The target, a GIY-YIG catalytic domain-containing protein from Bacillota (possibly a single domain of it): MDRKKELKEQYKQMKSEMGIFAVRTKDGTKYFLETTQNLKGKINSTRFQLQHGSHPNKAMQNEWNQRGENNFVIEILEKLEYDKDDETKTDYSEELSIMKMLWEEKLNKN

The starting nanobody: EVQLVESGGGLVQPGGSLRLSCAASRFSLNPYAMYWVRQAPGKGLEWVSEIFVWIGETKYPDSVKGRFTISRDNAKNTLYLQMNSLRPEDTAVYYCAALDLRLWLRRRRDRLYRGQGTLVTVSS

Computed backbone of the complex, before any changes:
């Protein structure tokens, strides 16, 4: 009983959280949306790239450089749940693409 | 409330073609996953086509792939199913169905809207 519960918890910890996050100015006037199947990892690498001037989105990098790191927030907007009925599914790119389009429509500033 | 009205069903010979229409009212097709499903006599519902209207991506099961084509006309708020090379086993009532993409993402497939259906009979 306890071993089965421990294995389930280890499995859940192995699955990365996925979804959409924003790199935005604190005043909310500028934002950039990104999706990923690994929120923790992508947010960490995005912050590192911005701090070192190496982010591939040059518009984002320029805003970061001009405004300074203290005027930005990197925040998760929404998490995408794994398909509970199909544990073999590993590619969620279609769902993430739709999630991004829904957020862009909501924010009305694509 | 979503309203869907199918039309274009009828009797057709094997090898023939038919185009079904689904007129939508009280909503725009854009934020929806749209479907054609069918129910053959004495059988359950079978999915035959899906389109994500916003991006135009389409999907088909192997049973109809290459023969059926889903499309839309956003100006007329209408969904189509072009059926070619029809076979007797395609005989069914065909339904148009819709699921809001926000519900699709949350896997609320139980919230699917469905029309009344249109009968397609493929027979000599």
């Amino acid at each position: 009983m306890d071993r089965k519960k421990e294995l389930k918890e280890q499995y859940k910890q192995m699955k990365s959280e996925m979804g959409i996050f924003a790199v935005r100015t604190k005043d909310g006037t500028k934002y950039f949306l990104e999706t990923t199947q690994n929120l923790k990892g992508k947010i960490n690498s995005t912050r590192f790239q911005l701090q070192h001037g190496s982010h591939p989105n040059k518009a984002m990098q320029n805003e970061w450089n001009q405004r300074g790191e203290n005027n930005f927030v990197i925040e998760i907007l929404e998490k995408l749940e794994y398909d509970k009925d199909d544990e073999t599914k590993t590619d969620y790119s279609e769902e993430l693409s739709i999630m991004k389009m829904l957020w862009e429509e909501k924010l009305n500033k694509n | 409330e979503v309203q869907l009205v199918e039309s274009g069903g009828g009797l057709v010979q094997p090898g023939g073609s038919l185009r079904l229409s689904c007129a939508a009212s009280r909503f725009s097709l854009n934020p929806y996953a749209m479907y054609w499903v069918r129910q053959a006599p004495g059988k359950g519902l079978e999915w035959v086509s899906e389109i994500f209207v916003w991006i135009g991506e389409t999907k088909y099961p192997d049973s109809v792939k290459g023969r059926f084509t889903i499309s839309r006309d956003n100006a007329k708020n209408t969904l189509y199913l072009q059926m070619n090379s029809l076979r007797p086993e395609d005989t069914a009532v065909y339904y148009c169905a819709a699921l809001d993409l926000r519900l699709w993402l949350r896997r609320r497939r139980d919230r699917l809207y469905r029309g009344q259906g249109t009968l397609v009979t493929v027979s000599s």

The site centred on a target helix where hydrophobic Ile98, Met99, Met101 and Leu102 lay among acidic Glu94, Glu95 and Glu105, with Leu80 and Asp83 on a nearby loop. The starting binder covered it with CDR2 and CDR3. Numbering is sequential along each chain, with no antibody scheme. All structures and binding outcomes here are predictions, with no experimental measurements behind them.

## Variant 1: position 52

Isoleucine in place of the binder's Phe52 was predicted to impair binding relative to the start. The CDR2 phenylalanine had rested against target Ile98, and the variant could not be placed reliably. In this background, the smaller, branched side chain may have been a poor substitute for the ring.

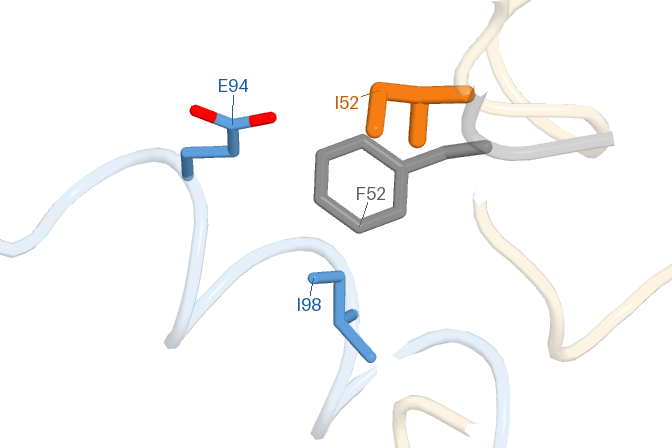
Isoleucine in place of Phe52 near target Glu94 and Ile98, with the old side chain gray, the new one orange and target residues blue. In every panel, a dashed line is a polar contact in that particular model; the text counts only contacts that most of the models share.

## Variant 2: positions 59, 104 and 107

With histidine in place of Lys59, alanine in place of Trp104 and isoleucine in place of Arg107, the binder came out behind the start in the prediction. Trp104 had covered target Glu95 and Ile98, Arg107 had leaned on target Asp83, and Lys59 had grazed target Glu94. No dependable pose emerged. Losing the large ring was a plausible cost, but could not be separated from the other mutations.

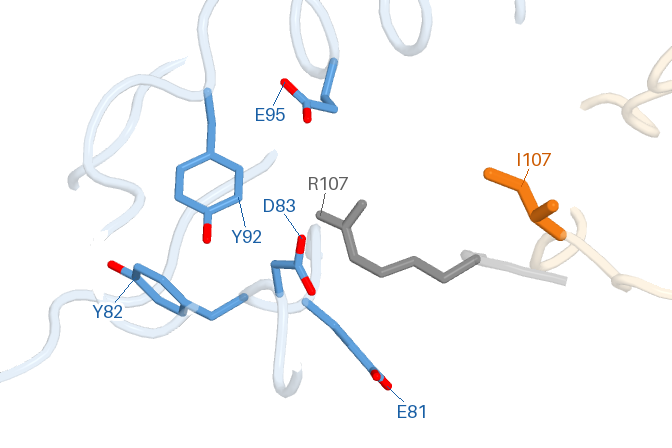
Overlay of isoleucine in place of Arg107, near target Asp83, Tyr92 and Glu95.

## Variant 3: positions 59 and 101

Serine in place of the binder's Lys59 and isoleucine in place of its Leu101 gave weaker predicted binding than the start. Leu101, in CDR3, had nestled against target Ile98 and Leu102, whereas Lys59 hardly reached the target. Isoleucine branches closer to the backbone and may have fitted less well, though the new contacts were uncertain.

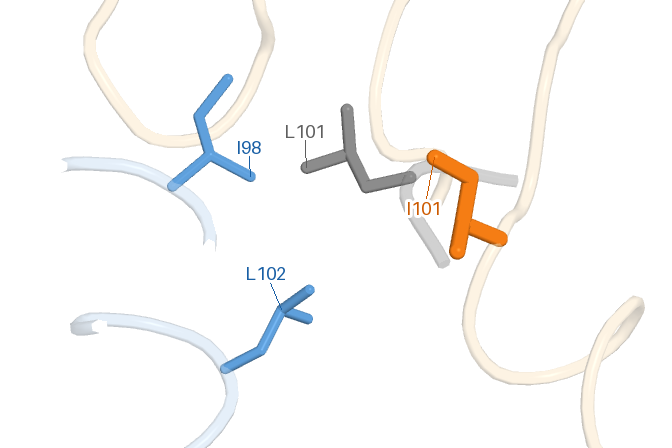
Overlay of isoleucine in place of Leu101, near target Ile98 and Leu102.

## Variant 4: positions 101 and 106

A nanobody with threonine in place of Leu101 and glutamate in place of Arg106 was expected to be a weaker binder, so the start remained the running best. No trustworthy pose was found. Threonine offered less hydrophobic surface to target Ile98 and Leu102, while glutamate reversed a charge that had formed a salt bridge with target Glu78. Either could have hurt.

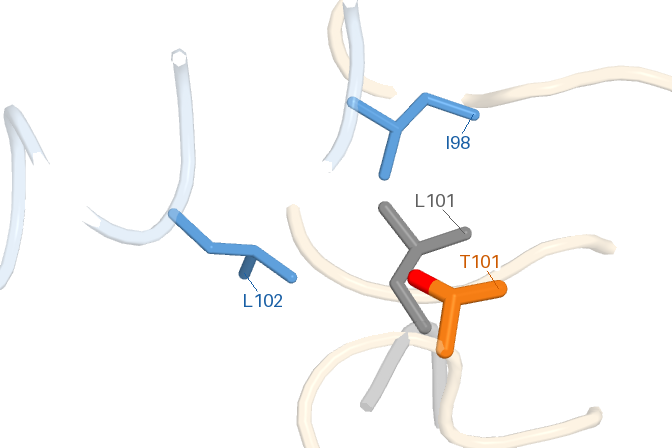
Overlay of threonine in place of Leu101, near target Ile98 and Leu102.

## Variant 5: position 55

Tyrosine in place of the binder's Ile55 was predicted to improve binding, and this became the running best. The CDR2 tyrosine kept isoleucine's contact with target Met101 and added a hydrogen bond to target Glu104. A ring with a polar tip probably suited this boundary between hydrophobic and acidic surface.

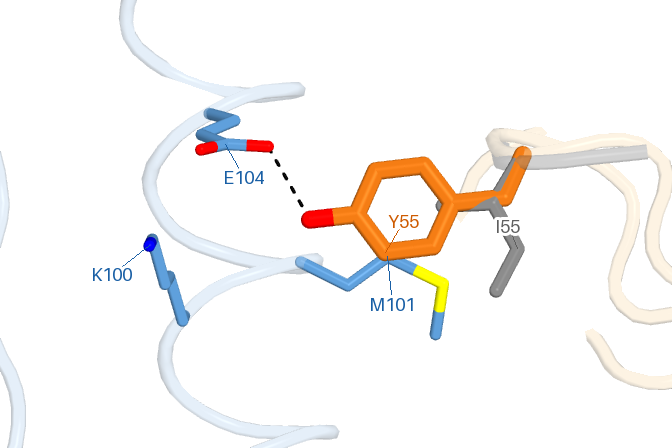
Overlay of tyrosine in place of Ile55, near target Lys100, Met101 and Glu104.

## Variant 6: positions 30 and 105

Tyrosine in place of Asn30 and valine in place of Leu105 left the binder far behind the running best in the prediction. Asn30, in CDR1, had touched target Glu105, and Leu105, in CDR3, had sat among target Leu80, Glu95 and Met99. Valine may have been too short for that space, but without a reliable pose the bulky tyrosine was also a suspect.

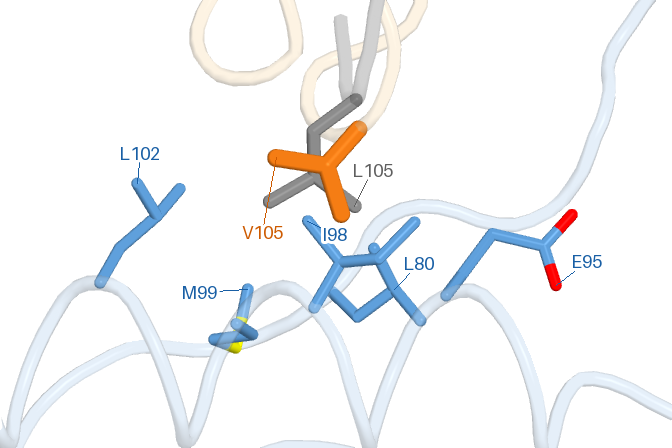
Valine in place of Leu105, near target Leu80, Glu95, Ile98 and Met99.

## Variant 7: positions 31, 55 and 57

The binder received lysine in place of Pro31, leucine in place of Tyr55 and threonine in place of Glu57, and predicted binding was stronger. All three mutations were carried forward.

Where the CDR1 proline had only brushed target Leu102 and Glu105, Lys31 formed a salt bridge with that glutamate. Leu55 gave up tyrosine's contacts with target Met101 and Glu104 and settled on target Ile98. Glu57 had made no lasting contact in the running best, while Thr57 lightly touched target Glu94.

The pose also shifted. The binder's Lys59 gained a salt bridge with target Glu94, its Phe52 met the same residue, and its Leu105 reached target Ile98. Binder Asn30 and Trp54 both left target Glu105, and Trp54 also left target Asn108. Adding a positive charge and removing a negative one plausibly suited the acidic helix, although no mutation could be credited alone.

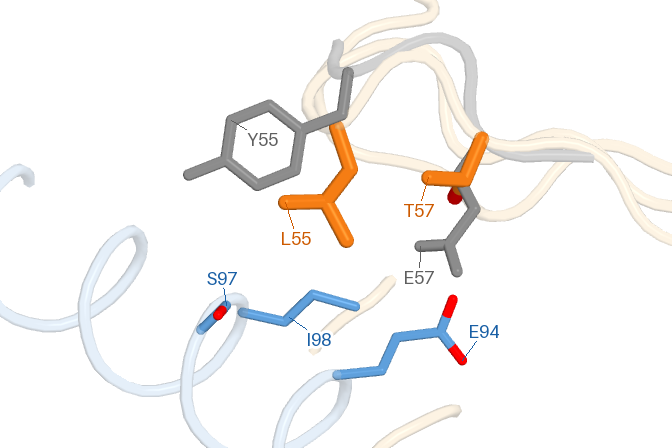
Overlay of leucine in place of Tyr55 and threonine in place of Glu57, near target Glu94, Ser97 and Ile98.

## Variant 8: position 104

Phenylalanine in place of the binder's Trp104 left predicted binding about the same, and the running best kept tryptophan. Both rings lay against target Glu95 and Ile98, suggesting that the smaller aromatic was enough. Elsewhere, binder Arg107 lost its salt bridge with target Asp83, and like charges drew together: binder Glu50 near target Glu94, and binder Lys59 near target Lys89. These shifts had no evident net cost.

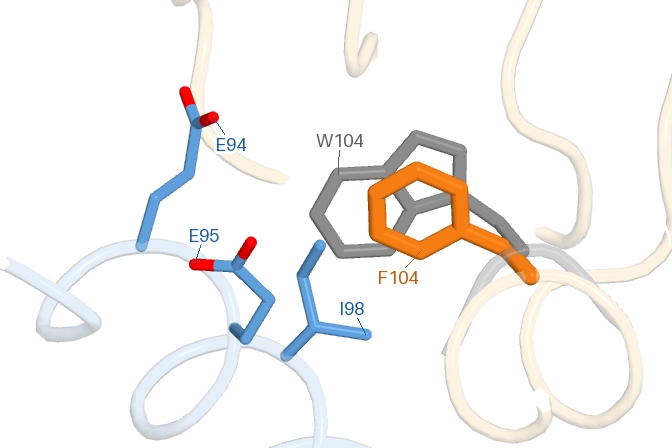
Phenylalanine in place of Trp104, near target Glu94, Glu95 and Ile98.

## Variant 9: positions 54 and 108

Prolines in place of the binder's Trp54 and Arg108 were predicted to impair binding severely. Trp54 had rested on target Met101, while Arg108 had no consistent partner. Proline restricts the backbone and removes its hydrogen bond donor, so either loop may have been distorted, though the modelled complex was too uncertain to tell.

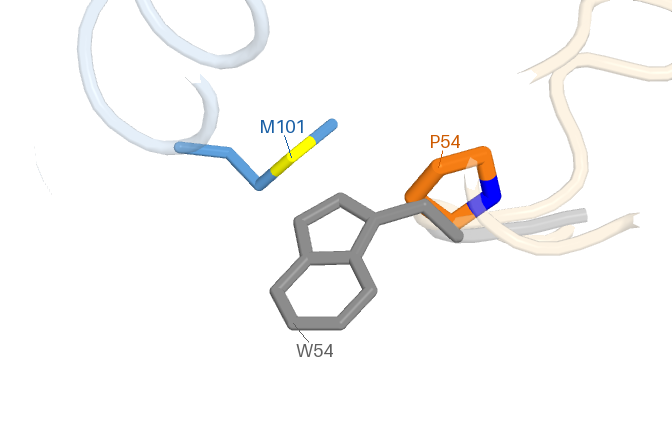
Overlay of proline in place of Trp54, near target Met101.

## Variant 10: positions 30, 52 and 105

With serine in place of Asn30, histidine in place of Phe52 and valine in place of Leu105, the binder was far inferior by the score. Asn30 had merely skimmed target Met101, but Phe52 had covered target Glu94 and Ile98, and Leu105 had met target Glu95, Ile98 and Met99. The new contacts could not be established. Valine at 105 again accompanied a large drop, which suggested a need for leucine's reach without isolating it.

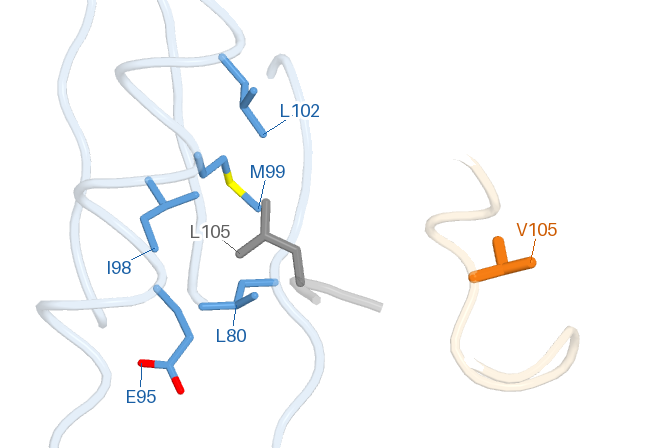
Overlay of valine in place of Leu105, near target Glu95, Ile98 and Met99.

## Variant 11: positions 52 and 54

Isoleucine in place of the binder's Phe52, together with alanine in place of its Trp54, came out ahead in the prediction, and both entered the running best. Ile52 lost phenylalanine's contacts with target Glu94 and Ile98 and made no stable new ones. Ala54 still touched target Met101, and binder Leu55 gained contact with target Glu94.

These contacts did not readily explain the gain. The same isoleucine had fallen behind alone in variant 1, so its effect probably depended on Ala54 or on the mutations adopted in between.

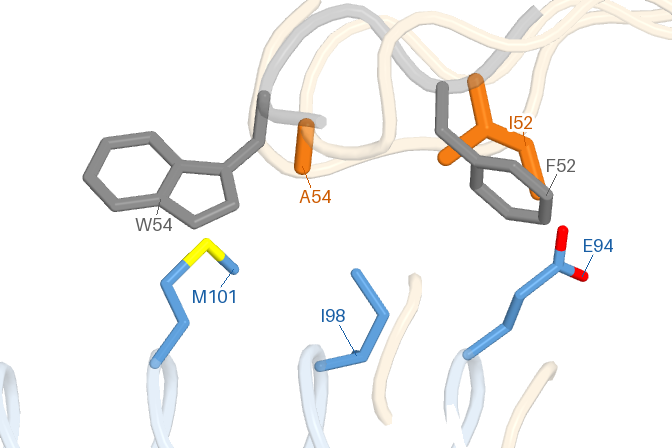
Alanine in place of Trp54 and isoleucine in place of Phe52, near target Glu94, Ile98 and Met101.

## Variant 12: positions 101 and 102

Lysine in place of the binder's Leu101 and aspartate in place of its Arg102 made predicted binding much weaker. The original residues had lain against target Ile98 and Leu102, respectively, and the variant had no convincing pose. The hydrophobic patch probably disfavored these charges, whereas arginine's long stem could touch it while holding its charge clear.

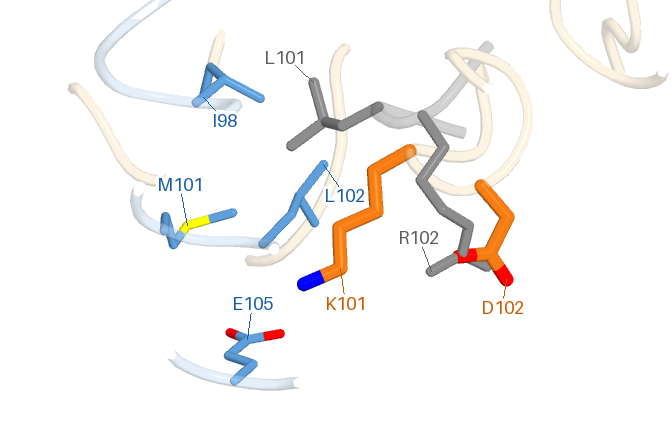
Overlay of lysine in place of Leu101 and aspartate in place of Arg102, near target Ile98, Met101, Leu102 and Glu105.

## Variant 13: positions 54, 55 and 105

Carrying leucine in place of Ala54, valine in place of Leu55 and glutamate in place of Leu105, the nanobody was expected to be a far weaker binder. Its placement was unresolved. Glutamate would have brought a negative charge beside target Glu95, Ile98 and Met99, a likely penalty. The CDR2 mutations may also have disturbed packing against target Met101, Glu94 and Ile98.

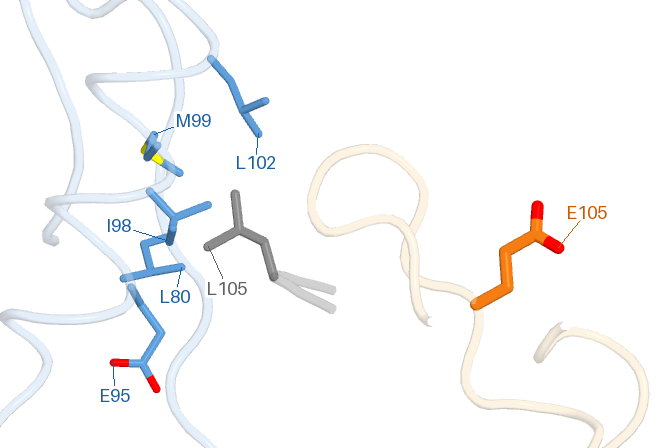
Overlay of glutamate in place of Leu105, near target Glu95, Ile98 and Met99.

## Variant 14: positions 101 and 107

Glycine in place of Leu101 and lysine in place of Arg107 put the binder far behind in the prediction. Leu101 had covered target Ile98, and Arg107 had formed salt bridges with target Asp83 and Glu95. Glycine removes the side chain and loosens the loop, while lysine lacks arginine's broad head for bridging acids. Either might explain the drop, and no clear pose distinguished them.

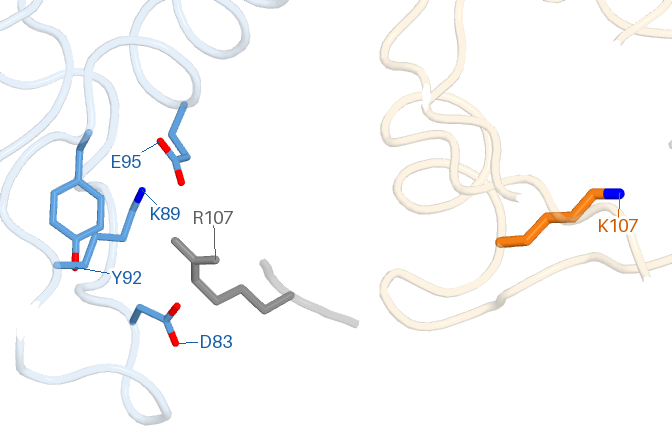
Overlay of lysine in place of Arg107, near target Asp83, Lys89, Tyr92 and Glu95.

## Variant 15: positions 101 and 104

Phenylalanine in place of the binder's Leu101 and arginine in place of its Trp104 were predicted to impair binding greatly. Both original residues had pressed on target Ile98, and the tryptophan also on target Glu95. The new arrangement was uncertain. Phenylalanine may have crowded the helix, or arginine may have been too polar despite the nearby acid.

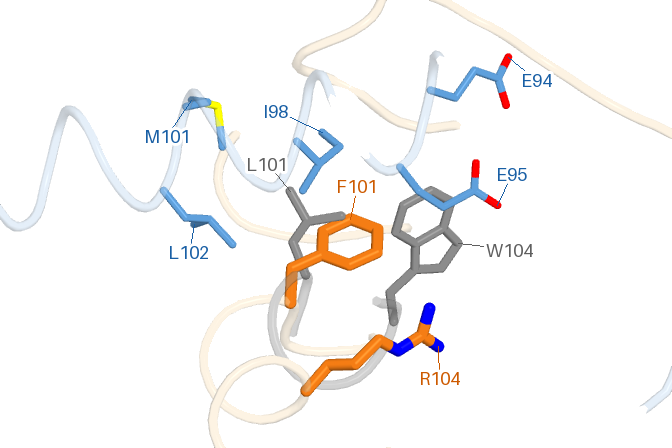
Overlay of arginine in place of Trp104 and phenylalanine in place of Leu101, near target Glu95, Ile98 and Leu102.

## Variant 16: positions 55 and 105

With phenylalanine in place of the binder's Leu55 and histidine in place of its Leu105, predicted binding was far weaker. Leu55 had contacted target Glu94 and Ile98, and Leu105 had fitted among target Glu95, Ile98 and Met99. Flat rings, one of them polar, may have matched these surfaces poorly, though there was no reliable pose to check.

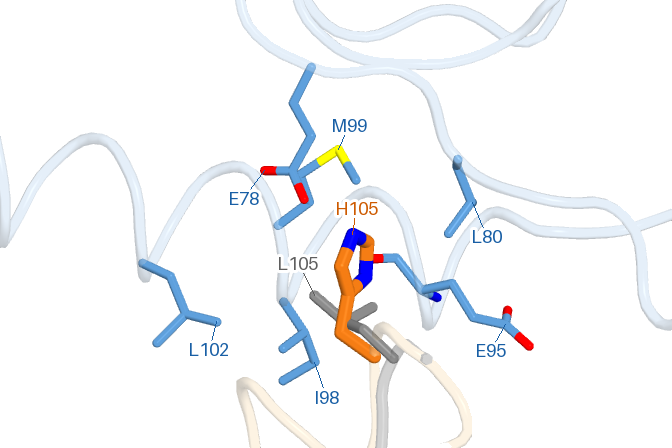
Overlay of histidine in place of Leu105, near target Leu80, Glu95, Ile98 and Met99.

## The overall best and what the predictions favored

Variant 11 was the overall best, with a confidently modelled interface and far stronger predicted binding than the start. It differed from the start by Lys31, Ile52, Ala54, Leu55 and Thr57.

Its sequence: EVQLVESGGGLVQPGGSLRLSCAASRFSLNKYAMYWVRQAPGKGLEWVSEIIVALGTTKYPDSVKGRFTISRDNAKNTLYLQMNSLRPEDTAVYYCAALDLRLWLRRRRDRLYRGQGTLVTVSS

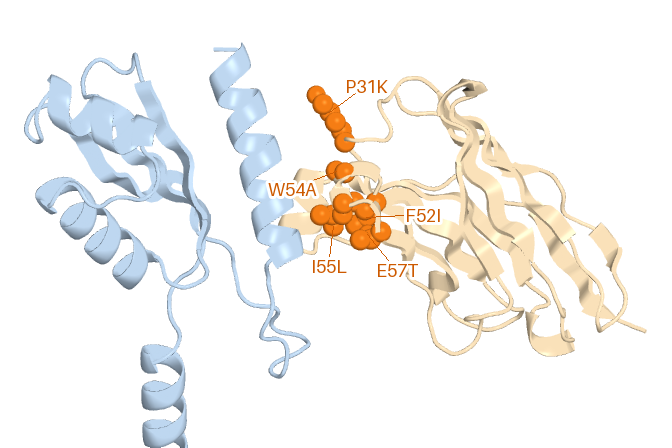
The whole final complex, with the target pale blue, the binder pale orange and side chains that differ from the start as orange spheres.

The predictions favored hydrophobic cover around target Ile98, supplied by leucines at binder positions 55, 101 and 105 and by tryptophan or phenylalanine at 104. Binder Arg102 extended the cover to target Leu102. A small alanine at binder position 54 sufficed against target Met101, while the preference at 52 depended on its surroundings.

Around that core, they favored positive side chains facing the target's acids: binder Lys31 with target Glu105, binder Lys59 with target Glu94, and binder Arg107 with target Asp83 and Glu95, alongside neutral threonine at binder position 57.

The binder changes to avoid were charged, shortened or reshaped replacements for Leu101 and Leu105, loss of the ring at 104, new acids or a replacement for Arg107 in CDR3, and prolines at 54 and 108. Those warnings all came from combined mutations, so each is an inference about its position.